User: The target is Diphthamide biosynthesis protein 3 from Metakinetoplastina.

Target sequence: MYEYEEVELDELTYDAENQRLQYPCPCGDLFEMLLDDLLNGKDIAQCPTCSLTVKVLYTSDARLAFLAKHNIAGTPIEAATEVIAA

Starting nanobody, numbered sequentially: QVQLVESGGGSVQAGGSLRLSCAASGSISDFLLVAWFRQAPGKGREGVAVIFLQTYYADAVKGRFTISQDNAKNTLYLQMNSLKPEDTAMYYCAASDSFSLRLERFSERQYKYWGQGTQVTVSS

Reply: Every structure here is a computed model, and every binding outcome is a prediction drawn from such models.

User: What does Phe99Ile do in the binder's CDR3?

Reply: It is predicted to be damaging. Neither this mutant nor the starting nanobody has a reliable pose, so contacts cannot explain why.

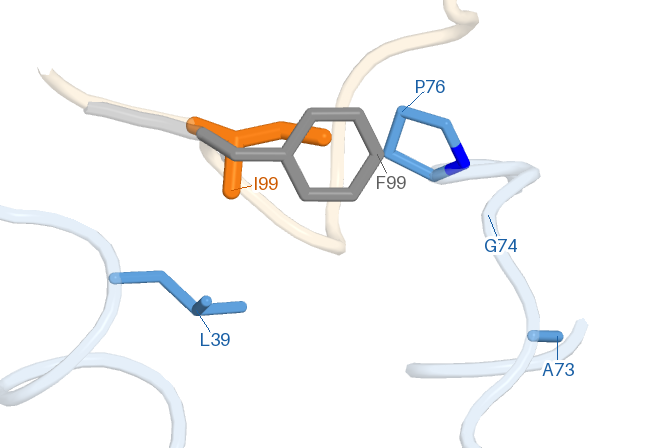
Phe99Ile near target Leu39 and Gly74, with the old side chain gray, the new one orange and target residues blue. Each close-up shows one of several predicted models, with close polar atoms joined by dashes; the description keeps to bonds found in a majority of the models.

User: And Phe99Ile with Ser29Ala in CDR1 and Phe52Leu in CDR2?

Reply: This mutant scores below the starting nanobody and still has no dependable placement. The original remains the parent sequence.

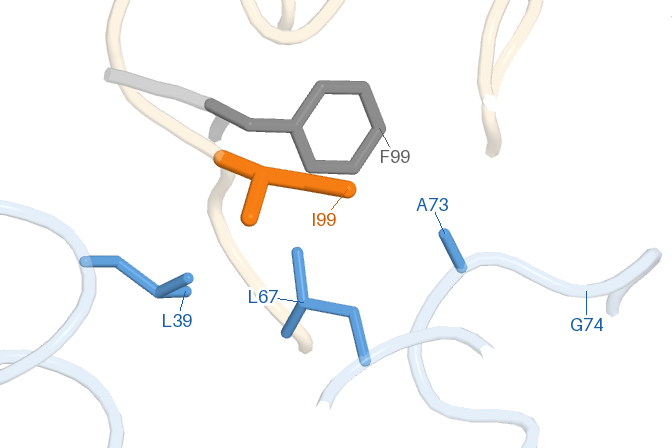
Phe99Ile near target Leu39, Leu67 and Gly74.

User: What about Leu101Arg, Glu104Ala and Phe106Gly in CDR3?

Reply: Predicted affinity is higher, and this becomes the parent sequence. A defined pose appears, with Arg101 forming a salt bridge to target Asp36, hydrogen bonding to Gln19 and resting against Leu39. Ala104 and Gly106 only graze the target's tail. Arginine looks like an anchor, though the three changes share the credit.

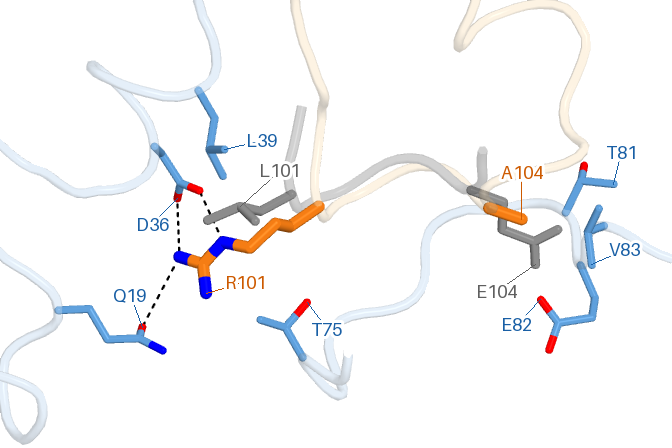
Leu101Arg and Glu104Ala with target Gln19, Asp36, Leu39 and Val83.

User: What happens with Arg101Ala?

Reply: It is strongly disfavored by the calculation, and the pose becomes uncertain. Alanine lacks the reach and charge to engage target Asp36 and Gln19, which supports an anchoring role for arginine.

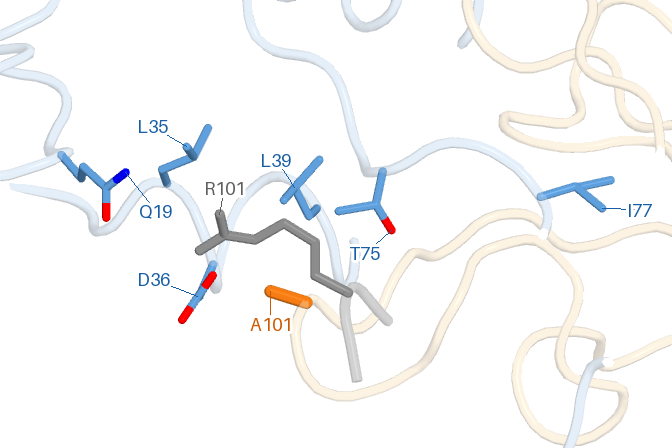
Arg101Ala near target Gln19, Asp36 and Leu39.

User: How about Leu53Ile, Asp97Tyr and Arg101Lys?

Reply: The mutant scores far below the parent sequence, with no reliable pose. Leu53 ordinarily contacts target Leu64, Leu67 and Ala73, and Asp97 has a backbone hydrogen bond with target Arg63. Lysine keeps arginine's charge with fewer hydrogen-bond donors, but any of the three changes could be responsible.

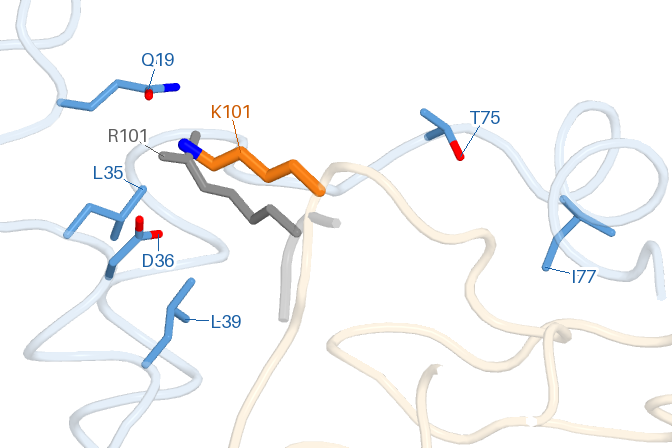
Arg101Lys near target Gln19, Asp36 and Leu39.

User: And Tyr56Thr in CDR2 with Arg105Ile in CDR3?

Reply: The pair is predicted to be advantageous and is carried forward. Tyr56 has no consistent contact, whereas Thr56 meets target Ile77. Arg105 merely brushes target Ala73 and Gly74, whereas Ile105 lies against Gly74, Thr75 and Ile77. The pose shifts, bringing binder Val50 onto target Ile77 and binder Phe52 onto Gly74. Compact, branched side chains seem to suit this largely nonpolar loop.

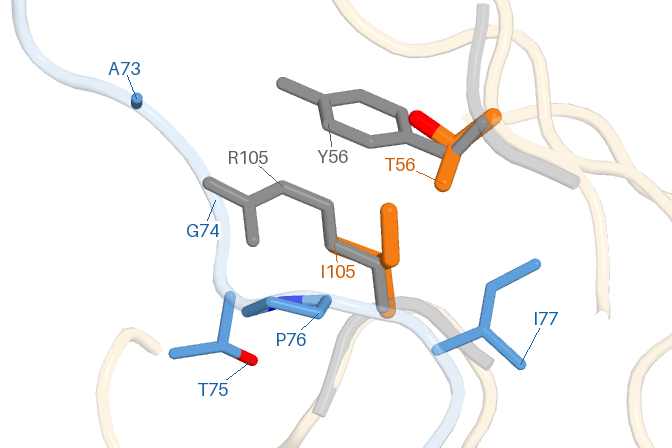
Arg105Ile and Tyr56Thr with target Gly74, Thr75 and Ile77.

User: What does Ala104Asp do?

Reply: It is predicted to be tolerated, scoring level with the parent sequence, which stays. The lightly touching alanine becomes a negative charge near target Glu78. Binder Asp59 loses both a backbone hydrogen bond and an unfavorable charge pairing with that glutamate, so the effects may cancel.

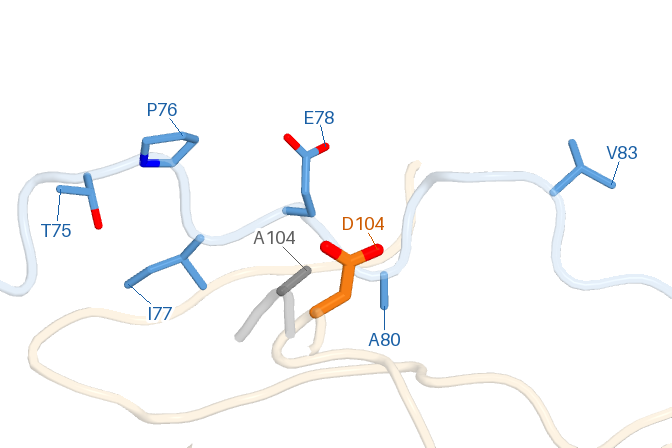
Ala104Asp near target Pro76, Glu78 and Ala80.

User: What about Phe31Leu and Leu32Ile in CDR1, plus Leu103Gln in CDR3?

Reply: Predicted affinity is lower. Ile32 keeps leucine's packing with target Arg63 and Leu64 but loses Ser60. Position 31 gives up a faint contact with target Leu64, and position 103 its faint contacts with target Thr75 and Val83. These small losses may add up.

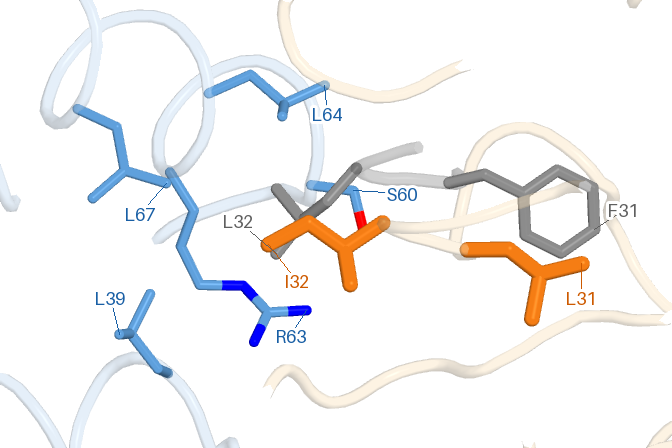
Leu32Ile and Phe31Leu with target Ser60, Arg63 and Leu64.

User: And Phe31Leu with Thr55Pro in CDR2?

Reply: The calculation disfavors the pair. Position 31 still skims target Ser60 and Leu64, and position 55 has no lasting contact either way. Binder Leu32 loses its packing with target Ser60, hinting at an indirect effect on loop shape.

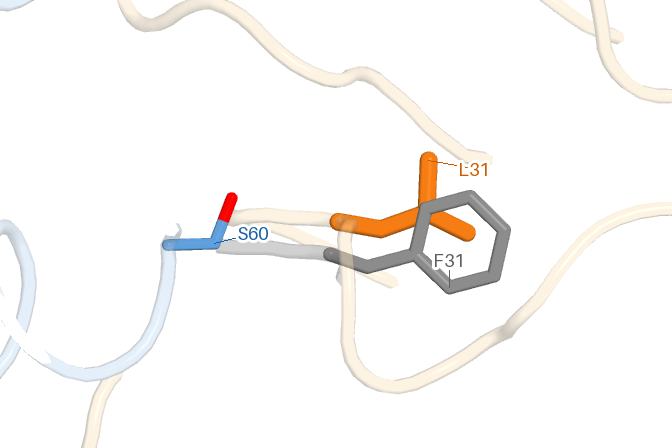
Phe31Leu near target Ser60.

User: How do Phe99Ala and Arg101Met fare?

Reply: They score below the parent sequence. Ala99 keeps its packing and main-chain hydrogen bond with target Leu39. Met101 covers target Leu35, Leu39 and Ile72 and makes a backbone hydrogen bond with Asp36, but the salt bridge and the Gln19 bond disappear. Nonpolar contact probably cannot replace them, although several other contacts also change.

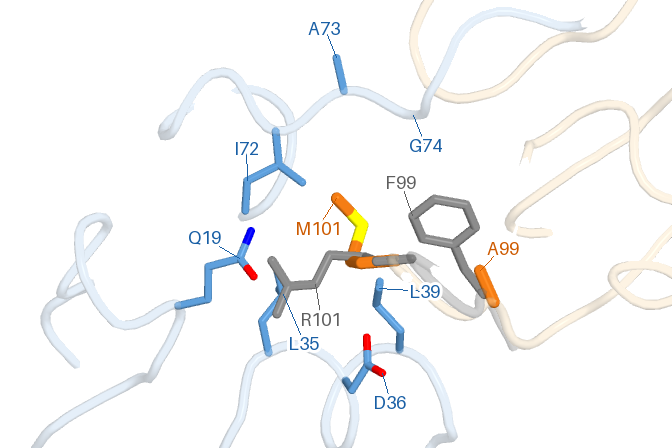
Arg101Met and Phe99Ala with target Gln19, Asp36 and Leu39.

User: What about Val34Lys in CDR1 with Leu103Tyr?

Reply: This is predicted to be very damaging, leaving no trustworthy pose. Val34 has no regular target contact and Leu103 only glancing ones, so contacts explain little. Position 34 usually points into a nanobody's core, where lysine could disturb the fold.

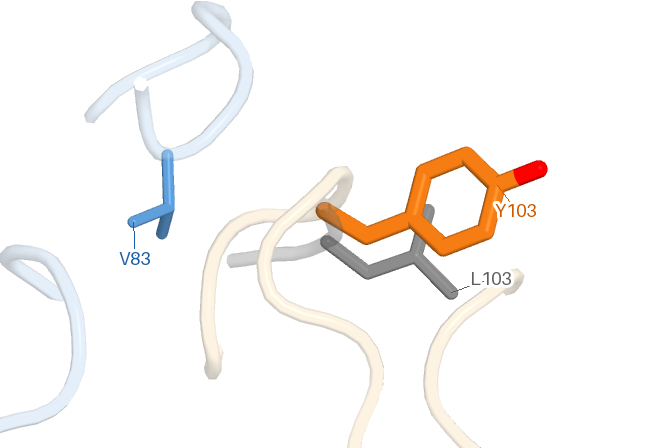
Leu103Tyr near target Val83.

User: And Arg101Leu with Ala104Glu?

Reply: Predicted affinity falls. Leu101 preserves packing with target Leu35 and Leu39 but cannot make arginine's bonds to Asp36 and Gln19. Glu104, like alanine, only brushes the target's tail. Since aspartate is tolerated there, losing arginine is the likelier cause.

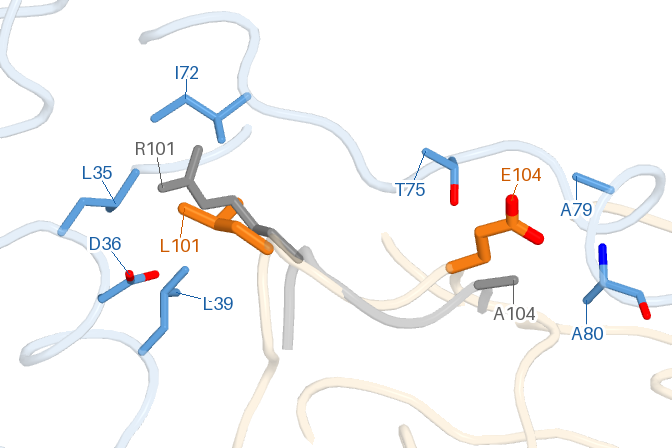
Arg101Leu and Ala104Glu with target Asp36, Leu39 and Ala80.

User: What does Phe52Thr do?

Reply: It is disfavored by the calculation. Phenylalanine spans target Leu64, Leu67 and Gly74, while the smaller threonine packs only against Pro76. The pose moves, and binder Phe99 loses its packing with target Leu39. This hydrophobic patch appears to need a larger nonpolar group.

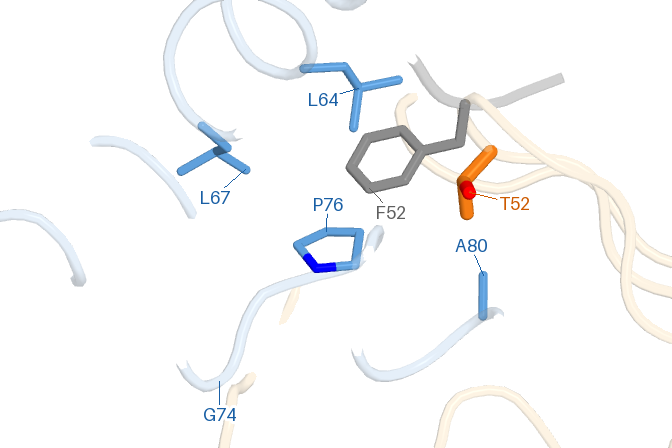
Phe52Thr with target Leu64, Leu67, Gly74 and Pro76.

User: And Gln110Asn in CDR3?

Reply: Predicted affinity is much higher, making this the new parent sequence. Neither residue consistently touches the target, so the effect is presumably indirect, perhaps through CDR3 shape. Binder Leu32 and Phe52 gain packing with target Leu39 while giving up Ser60 and Leu64, respectively. Binder Asp30 settles against target Ser60, and binder Asp59 loses its backbone bond with target Glu78. These exchanges do not clearly explain so large a gain.

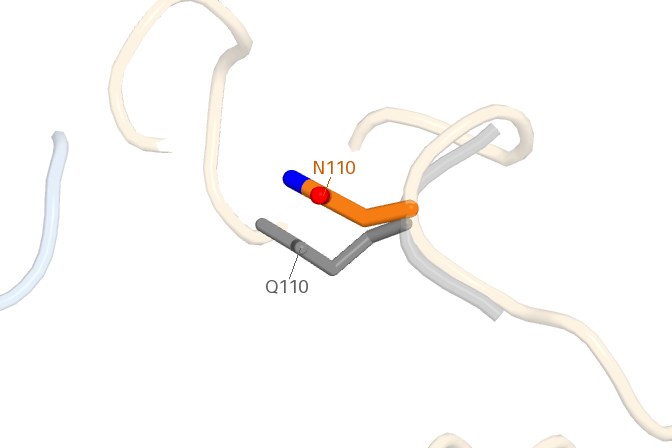
Gln110Asn, with no target residue close enough to be drawn.

User: What about Ser29Gly, Tyr57Leu and Ser98Asn, one in each CDR?

Reply: Together they are predicted to be tolerated, without a gain, so the parent sequence stays. Position 29 still grazes target Asp61 and Leu64, position 57 grazes Ile77, and position 98 sits against Asn40. Binder Thr56 loses its packing with target Ile77 at no evident net cost.

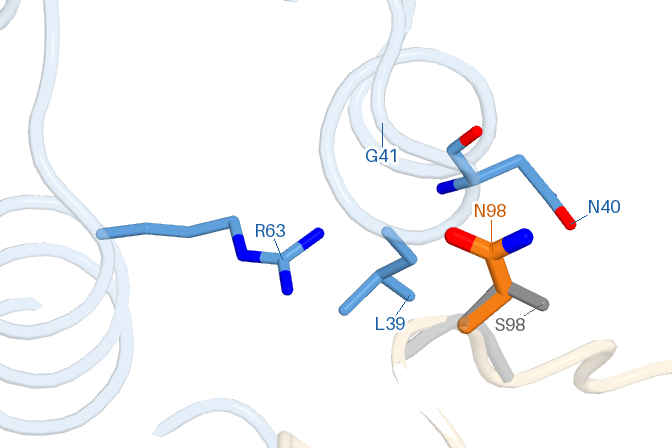
Ser98Asn with target Leu39, Asn40 and Arg63.

User: And Ser98Asn with Arg101Gly?

Reply: The mutant scores far below the parent sequence and has no reliable placement. Asn98, facing target Asn40, is tolerated in the preceding combination, so suspicion falls on glycine, which removes the side chain engaging target Gln19, Leu35, Asp36 and Leu39.

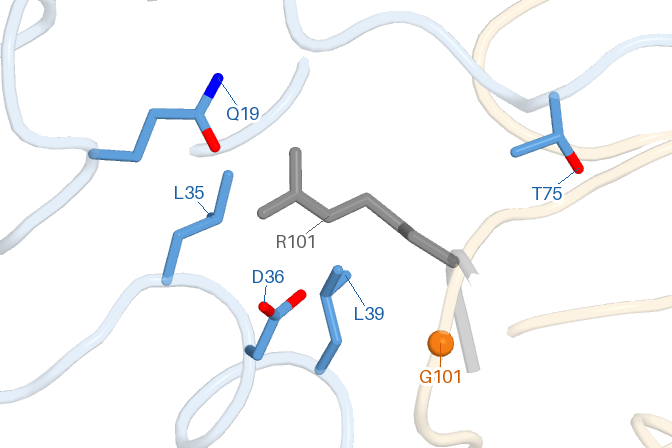
Arg101Gly, overlaid on the parent's pose, near target Gln19, Asp36 and Leu39.

User: What does Phe31Leu do alone?

Reply: It is predicted to be severely damaging, and the pose becomes uncertain. Phe31 only skims target Leu64, so contacts do not explain this. The ring may support CDR1, although the earlier mutants carrying Leu31, from a different parent sequence, retain a pose.

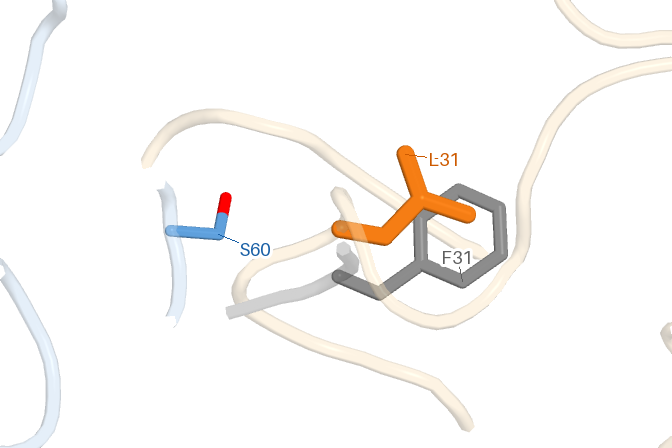
Phe31Leu near target Ser60.

User: How about Phe52Gln with Gly106Val?

Reply: Predicted affinity is far lower, with no dependable pose. Polar glutamine replaces a ring lying against target Leu39, Leu67 and Gly74. Valine could restrict the backbone where Gly106 makes a main-chain hydrogen bond with target Ile77. Either change, or both, could be responsible.

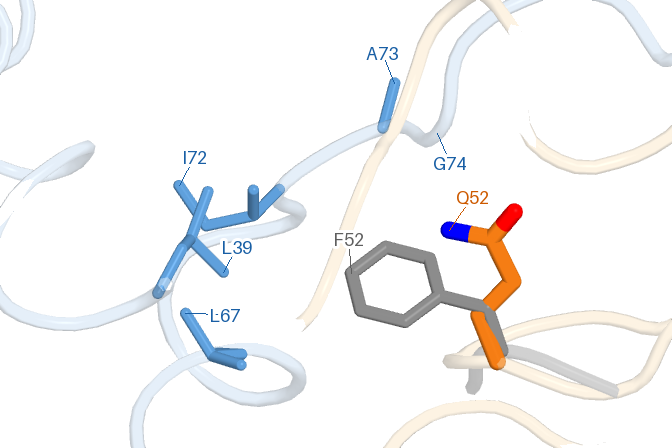
Phe52Gln, overlaid on the parent's pose, near target Leu39, Leu67 and Gly74.

User: Which design is best overall, and what does this target want?

Reply: The best design carries Tyr56Thr, Leu101Arg, Glu104Ala, Arg105Ile, Phe106Gly and Gln110Asn. It scores far above the start and has a confidently modeled interface.

Final sequence: QVQLVESGGGSVQAGGSLRLSCAASGSISDFLLVAWFRQAPGKGREGVAVIFLQTTYADAVKGRFTISQDNAKNTLYLQMNSLKPEDTAMYYCAASDSFSRRLAIGSERNYKYWGQGTQVTVSS

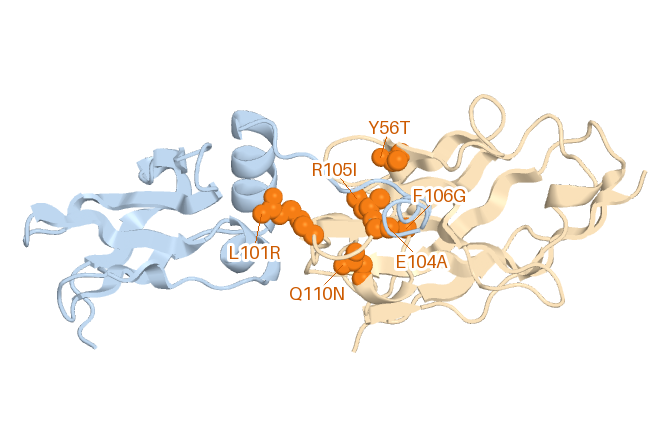
The final complex, with the target pale blue, the binder pale orange and side chains that differ from the start as orange spheres.

The predictions favor arginine at binder position 101, pairing with target Asp36 and Gln19 while covering Leu35 and Leu39. They favor Phe52, alongside Leu32 and Leu53, over the target's hydrophobic surface around Leu39 and Leu67. Around target Ile77 they favor compact binder side chains at Val50, Thr56 and Ile105, with Ile105 and Gly106 forming main-chain hydrogen bonds to target Pro76 and Ile77, though these positions are not tested singly. Binder Asn110 and Phe31 are preferred despite little or no direct contact, while position 104 accepts alanine or aspartate.

The calculations argue against replacing binder Arg101, putting a small or polar residue at 52 or leucine at 31 and, less certainly, placing a charge at 34 or a branched side chain at 106.